Minibinder design against an Actinomycetota signal peptidase I

The target was signal peptidase I from Actinomycetota, a type of enzyme that cuts signal peptides from exported proteins; the sequence used may be a single domain. The site combined the target's N-terminal segment and neighboring strands with a long loop rich in arginine and proline.

Target sequence: MNRLVRVAGDSMAPTYRSSDLLLTRPVGRAGVRARRGDVVVFRHGELRMIKRVVGLPGDLVELEAGRLFVNGEPVDGHPRVPGAYTQTWRVPGTSYFMAGDNPAVSDDSRVWDEPFVPVESVETVVTRRLMGPRRPRGFKPRRRAAAAGRVA

Starting binder, 87 residues: MSEEARLLVEFFKEVLKEGNETFYSPIGNKILALIFEKLENGDFTITLELYDKKSNKLIWEKSRTMSEPDEEILKEFAEIVLEVVNQ

Modelled complex:
């Protein structure tokens, strides 16, 4: 069954922001799994969380100068910094590595003592953002006769 | 009524209890605004406004006022939202 999810917090900003309403679909049917780059809802302890799947089973994930690399490729296109300290994870065969799009506030695999999320903990994949409380970029509503005289 | 429409109706019921809120959905060259208002007399208003993004002109609007959450009104609005969003 599809689910609507209301985002709490800003770990996925600017992609998704607090109070955004997202449409999600279930995963795990007959070997269906999340793909690298999917945004998913999963169980983590007593919480449900929303994060991006950065590492798939078997991936090498590296964090270097605040930037993620997967199997040697930059996640966000930033080049390596020679000589920078690098933290490294090998994702187990049955788990994901999760990261929010907002590293300043995201509590995710980059900082967890047990960084890997079992594939069976993933419940749904985000398919689209339906609506949110923020006015869209570039939207410049003008006062209109309908808005000025609107019966609301 | 589709599964998505049922989910939206339940979301609308929750938002109506929260009071005044506005939501936006950009769809191509249009913006849909969904506006929830709780009036001083205790009535609720749900409003949809569709704008042309470039001109900022209002294309149409629809508004209904209810004394309590009305399933038929909320279904009507949920179906309009889905129709607009899925063009």
């Amino acid at each position: 069954m599809n689910r609507l999810v209301r985002v709490a917090g800003d770990s996925m900003a600017p992609t998704y922001r607090s109070s955004d309403l997202l449409l999600t679909r279930p995963v795990g049917r007959a070997g269906v799994r999340a793909r690298r780059g999917d945004v998913v809802v999963f169980r983590h302890g007593e919480l449900r969380m929303i994060k991006r799947v950065v590492g798939l089973p078997g991936d090498l994930v590296e964090l270097e100068a605040g930037r993620l690399f997967v199997n040697g490729e930059p996640v966000d296109g930033h080049p390596r910094v020679p000589g920078a300290y690098t933290q490294t994870w090998r994702v187990p065969g049955t788990s994901y590595f999760m990261a929010g799009d907002n590293p300043a506030v995201s509590d995710d695999s980059r900082v967890w003592d047990e960084p890997f999320v079992p594939v069976e903990s993933v419940e749904t994949v985000v398919t689209r953002r339906l609506m949110g409380p923020r006015r869209p970029r570039g939207f410049k509503p003008r006062r209109r006769a309908a808005a000025a005289g609107r019966v609301a | 009524m589709s599964e998505e429409a049922r989910l939206l109706v339940e979301f609308f019921k929750e938002v109506l209890k929260e009071g005044n809120e506005t939501f936006y959905s950009p769809i191509g060259n249009k913006i849909l605004a969904l506006i929830f208002e709780k009036l001083e007399n205790g009535d609720f208003t749900i409003t949809l406004e569709l704008y042309d993004k470039k001109s900022n002109k209002l294309i149409w609007e629809k508004s209904r006022t209810m004394s309590e959450p009305d399933e038929e009104i909320l279904k009507e609005f949920a179906e309009i939202v889905l129709e607009v969003v899925n063009q």

The binder had two helices and four strands, and met the site mainly through its first helix and first strand. Each round made swaps in the best design so far, the template, and was compared with it. All structures were computed, so every binding effect here is a prediction rather than a measurement.

Round 1 combined p.Leu8Val in the first helix with p.Ser25Val in the first strand. The variant's predicted affinity decreased sharply, and no reliable complex emerged. Leu8 had rested against the target's Leu4, while Ser25 hydrogen-bonded to the backbone of the target's Leu130. Valine is shorter than leucine and lacks serine's hydroxyl, so either swap could have been responsible.

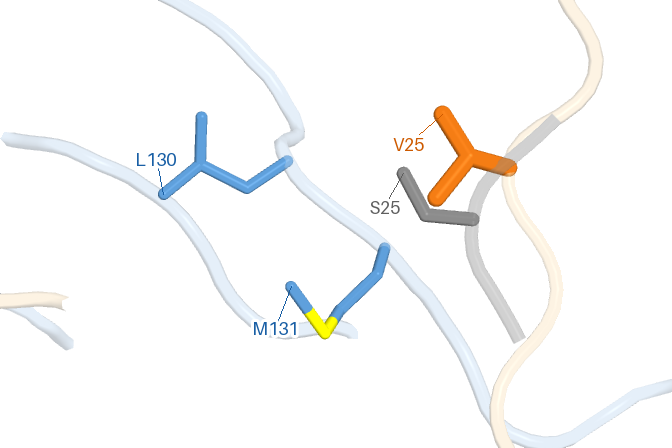
The p.Ser25Val swap beside target Leu130 and Met131, with the old side chain gray, the new one orange and target residues blue. The close-ups each come from a single predicted structure, whose polar contacts are dashed; a bond that most other predictions lack is treated as absent in the text.

Round 2 tried p.Glu3Ser in the first helix and p.Tyr24Asp in the first strand. Modelling indicated impaired binding. Ser3 lost glutamate's hydrogen bond to the target's Asn2. Asp24 kept the backbone hydrogen bond to the target's Gly132 and formed a salt bridge with its Arg134, but gave up tyrosine's broad contact with Pro133, Arg135, Pro136 and Phe139 in that loop. Charge pairing apparently could not cover the combined losses.

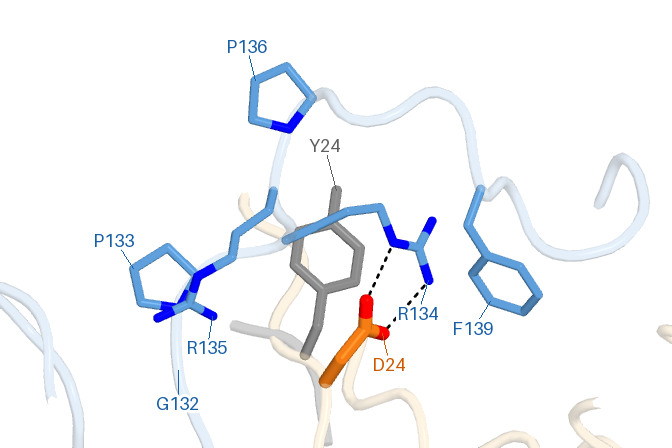
The p.Tyr24Asp swap with target Gly132 to Pro136 and Phe139.

Round 3 paired p.Glu3Asp with the loop swap p.Lys53Pro. Predicted affinity went down. Asp3 kept the charge but seemed too short to hydrogen-bond to the target's Asn2, and only grazed its Met1. Neither residue at position 53 made a lasting contact, though binder Phe23 lost touch with target Pro133.

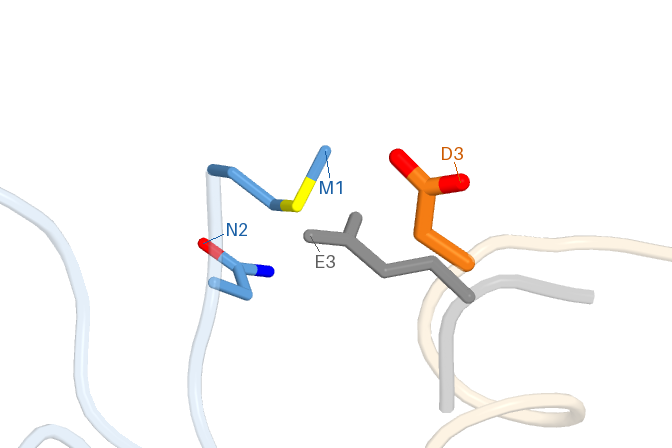
The p.Glu3Asp swap near target Met1 and Asn2.

Round 4 changed neighbors in the first strand, p.Thr22Met and p.Phe23Thr. The pair was expected to weaken binding greatly, and gave no dependable pose. Thr22 had been peripheral, whereas Phe23 lay across the target's Met131, Gly132 and Pro133, making the lost ring the likelier cause.

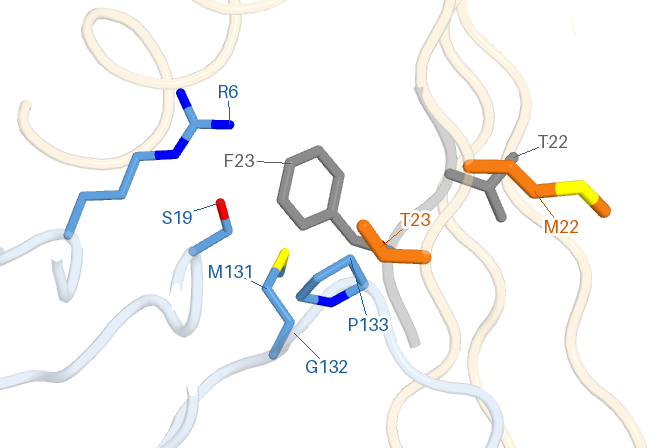
The p.Phe23Thr and p.Thr22Met swaps, superimposed on the earlier pose, with target Arg6, Ser19 and Met131 to Pro133.

Round 5 introduced p.Glu4Ile in the first helix and p.Leu58Tyr in the fourth strand. The variant's predicted affinity increased, and it became the template. Ile4 traded a hydrogen bond to the target's Asn2 for packing and stayed against its Leu23. Leu58 had hardly reached the target, but Tyr58 lay against target Phe139 and Arg142 and hydrogen-bonded to the backbone of Lys140 and Arg142. Binder Ala33 and Tyr51 also gained loop contacts, and Glu37 paired with target Arg144. A ring with a polar tip plausibly suited this exposed loop, though neither swap was tested alone.

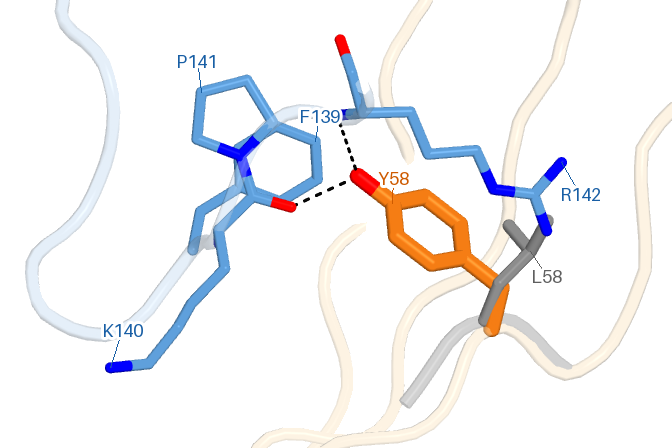
The p.Leu58Tyr swap, with the binders superimposed, beside target Phe139 to Arg142.

Round 6 combined p.Phe23Tyr, p.Tyr24Arg and, in the third strand, p.Thr47Asp. The model showed severely impaired binding, with no credible pose. Thr47 had only brushed the target, but both rings had been central. Arginine at 24 may have been repelled by the target's Arg134 and Arg135, and the added hydroxyl at 23 may have fitted poorly.

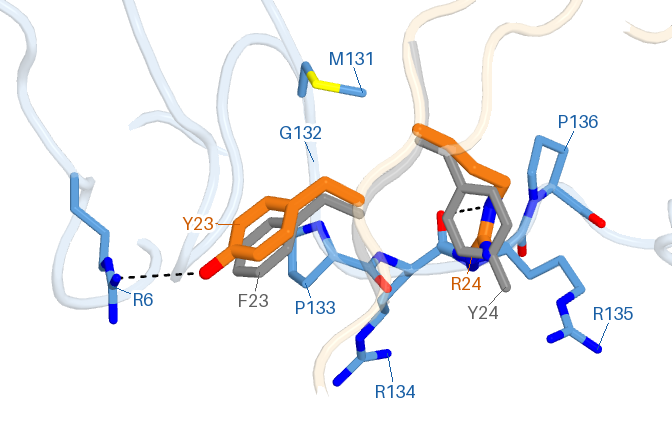
The p.Tyr24Arg and p.Phe23Tyr swaps with target Arg6 and Met131 to Pro136.

Round 7 tried p.Thr45Gln and p.Tyr51Glu in the third strand. Computed affinity went down. Position 45 stayed clear of the target. Tyr51 had leaned on the target's Phe139 and Lys140, whereas glutamate scarcely met Phe139, and the pose shifted. Despite the nearby positive charges, the spot seemed to prefer a ring to an acid.

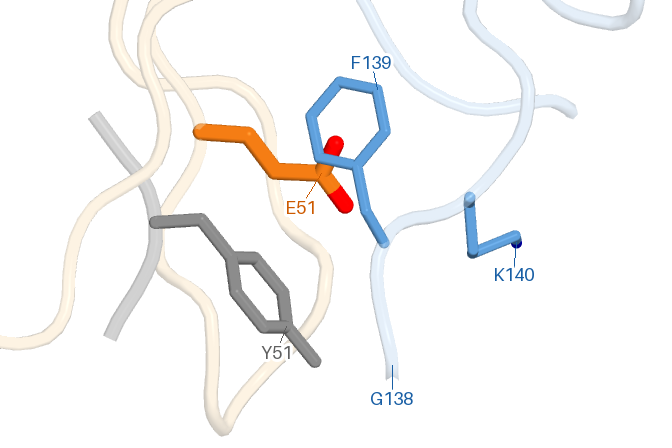
The p.Tyr51Glu swap beside target Gly138, Phe139 and Lys140.

Round 8 made p.Val15Ala in the first helix and p.Tyr24Phe. These were expected to weaken binding. Phe24 preserved all of tyrosine's contacts, but Ala15 lost valine's light touch on the target's Arg6, and binder Glu18 lost its salt bridge to that arginine. This suggested trouble around Arg6, without excluding a role for the missing hydroxyl.

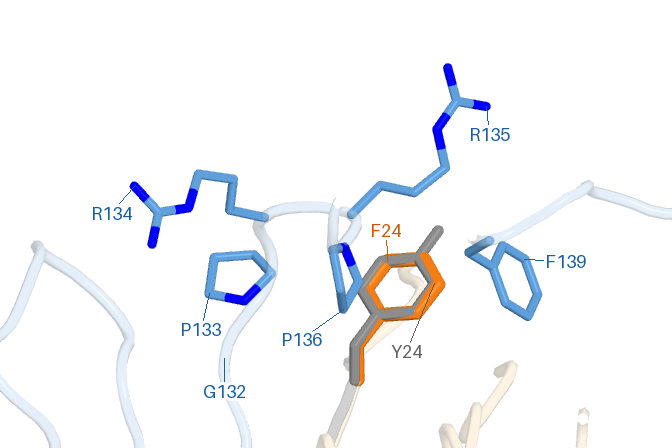
The p.Tyr24Phe swap with target Gly132 to Pro136 and Phe139.

Round 9 paired p.Ile31Trp in the second strand with p.Lys53Pro. The variant's modelled affinity decreased. Trp31 met the same target residues as isoleucine, Pro136 and Phe139, so its bulk added no partners. Pro53 dropped the contact that Lys53 made with target Gly138 in this template. As in round 3, binder Phe23 left target Pro133, hinting that proline disturbed the fit at a distance.

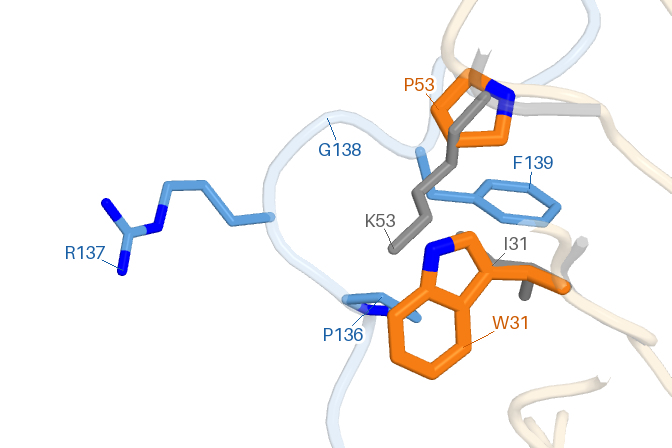
The p.Ile31Trp and p.Lys53Pro swaps with target Pro136 to Phe139.

Round 10 tested p.Leu8Arg with p.Leu34Met in the second strand. The prediction was badly impaired binding, without a trustworthy pose. The two leucines had touched the target's Leu4 and Met131, respectively. Methionine is a mild replacement, so placing a charge against a hydrophobic patch was the stronger suspect.

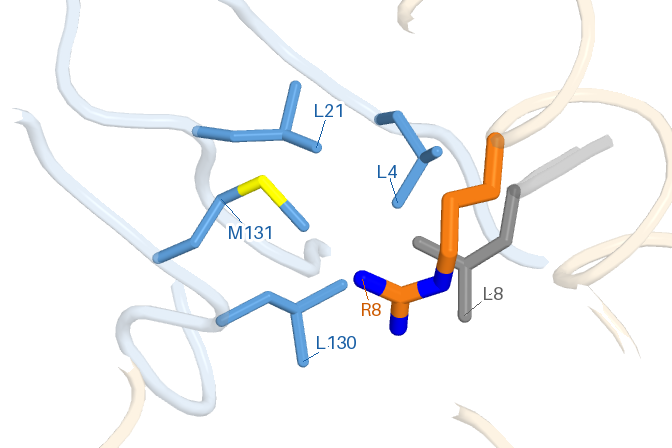
The p.Leu8Arg swap among target Leu4, Leu21, Leu130 and Met131.

Round 11 repeated p.Leu8Arg, now with p.Ile31Met. Predicted affinity fell steeply, again with no settled pose. Methionine might have disturbed Ile31's fit against target Pro136 and Phe139, but the same result with two different companion swaps pointed toward the arginine.

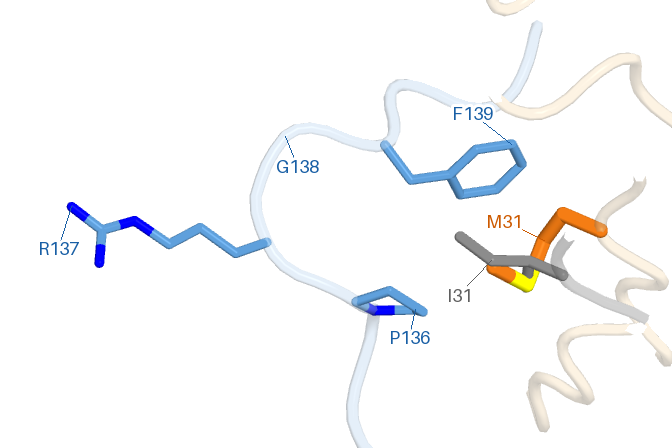
The p.Ile31Met swap beside target Pro136 to Phe139.

Round 12 made p.Glu3Leu and p.Glu18Asp in the first helix. The pair was expected to weaken binding. Leu3 still touched the target's Met1 but could not hydrogen-bond to its Asn2. Asp18 lost the salt bridge to the target's Arg6, presumably because it was one carbon shorter.

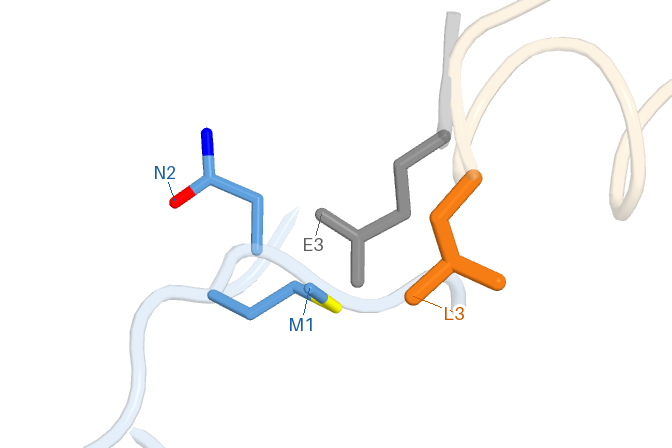
The p.Glu3Leu swap near target Met1 and Asn2.

Round 13 introduced p.Ile35Tyr in the second strand and the loop swap p.Pro69Leu. The variant's predicted affinity increased, and both were carried forward. Ile35 had only skimmed the target's Arg144, whereas Tyr35 lay against its Arg143, a pairing that suits aromatic rings. Binder Glu61 gained a salt bridge to Arg143, and Phe11 reached target Met131, while Glu37 lost its bridge and Tyr58 shed some contacts. Position 69 made no steady contact, although an indirect contribution remained possible.

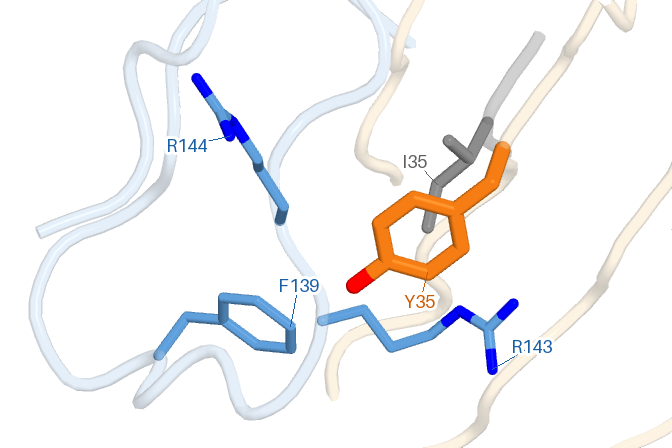
The p.Ile35Tyr swap with target Phe139, Arg143 and Arg144.

Round 14 combined p.Glu21Leu in the first strand with p.Glu83Lys and p.Val85Ile in the second helix. Modelling indicated improved binding, making this the template. Position 21 remained marginal and 83 stayed off the interface. Ile85 kept the backbone hydrogen bond to the target's Arg128 but lost valine's packing there. Binder Glu3 and Leu7 gained contacts with target Asn2, yet the local contacts did not explain the gain.

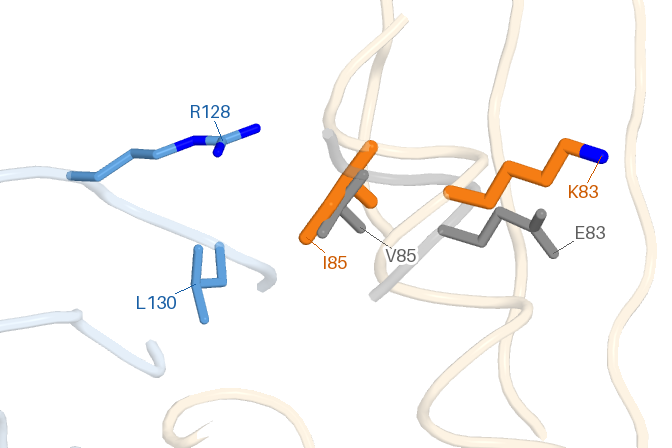
The p.Val85Ile and p.Glu83Lys swaps with target Arg128 and Leu130.

Round 15 tried p.Phe23His, p.Ser63Pro in the fourth strand, and p.Ile85Trp. Predicted affinity went down. His23 hydrogen-bonded to the target's Ser19 but lost contact with its Pro133. Trp85 reached target Leu130 and Met131 while giving up the bond to Arg128, and binder Glu3 detached from target Asn2. Position 63 stayed off the interface. The new contacts evidently did not repay those lost.

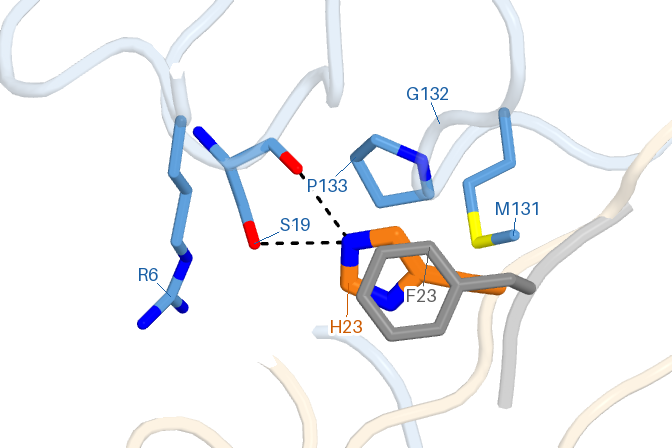
The p.Phe23His swap with target Arg6, Ser19 and Met131 to Pro133.

Round 16 paired p.Glu18Met with p.Thr47Val. These were expected to weaken binding. Neutral Met18 could not form the salt bridge to the target's Arg6. Thr47 had by now settled against the target's Arg143, whereas valine only brushed its Arg144. Either loss could have mattered.

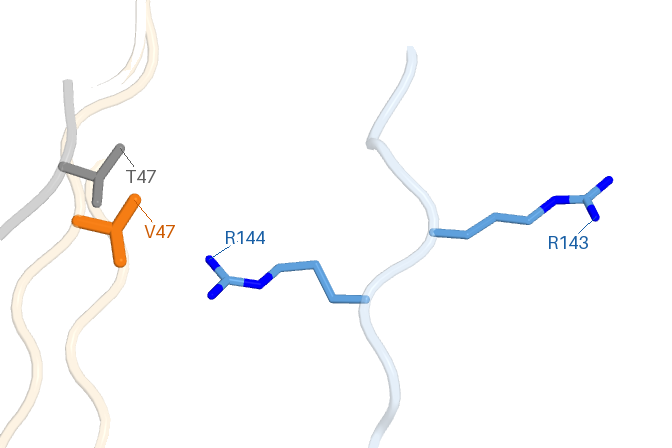
The p.Thr47Val swap beside target Arg143 and Arg144.

The best design overall came from round 14 and carried p.Glu4Ile, p.Glu21Leu, p.Ile35Tyr, p.Leu58Tyr, p.Pro69Leu, p.Glu83Lys and p.Val85Ile. It was predicted to bind far better than the starting binder, with a confidently modelled interface.

Final binder: MSEIARLLVEFFKEVLKEGNLTFYSPIGNKILALYFEKLENGDFTITLELYDKKSNKYIWEKSRTMSELDEEILKEFAEIVLKVINQ

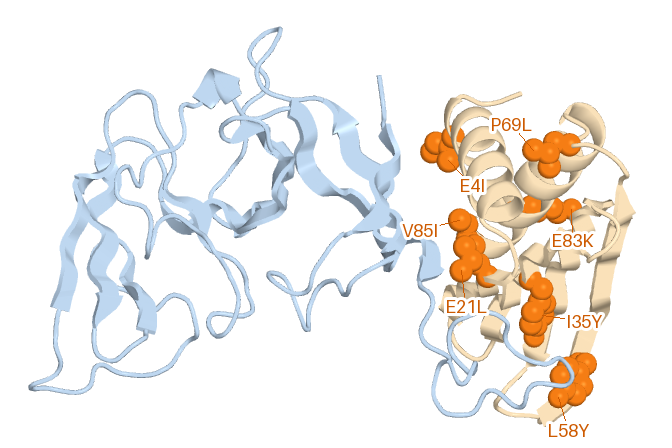
The final complex, with the target pale blue, the binder pale orange and side chains that differ from the start as orange spheres.

Because swaps always came in groups, preferences at single positions remained inferences. In the binder's first helix, the predictions favored hydrophobic Ile4, Leu7, Leu8 and Phe11 against the target's Leu4, Leu21, Leu23 and Met131, flanked by full-length glutamates at 3 and 18 reaching target Asn2 and Arg6. In the first strand they favored Phe23 and Tyr24 along the target's Met131 to Pro136, with Ser25 bonding to the backbone of its Leu130. The target's loop from Phe139 to Arg143 was best met by binder tyrosines at 35, 51 and 58, supported by Ile31, Thr47 and the salt bridges of Glu49 and Glu61. Binder Ile85 and Asn86 held target Arg128. The predictions argued against shortening or charging Leu8, shortening or neutralizing Glu3 and Glu18, putting proline at 53, and trading the rings at 23, 24 and 51 for polar or charged side chains, even acids facing this positively charged loop.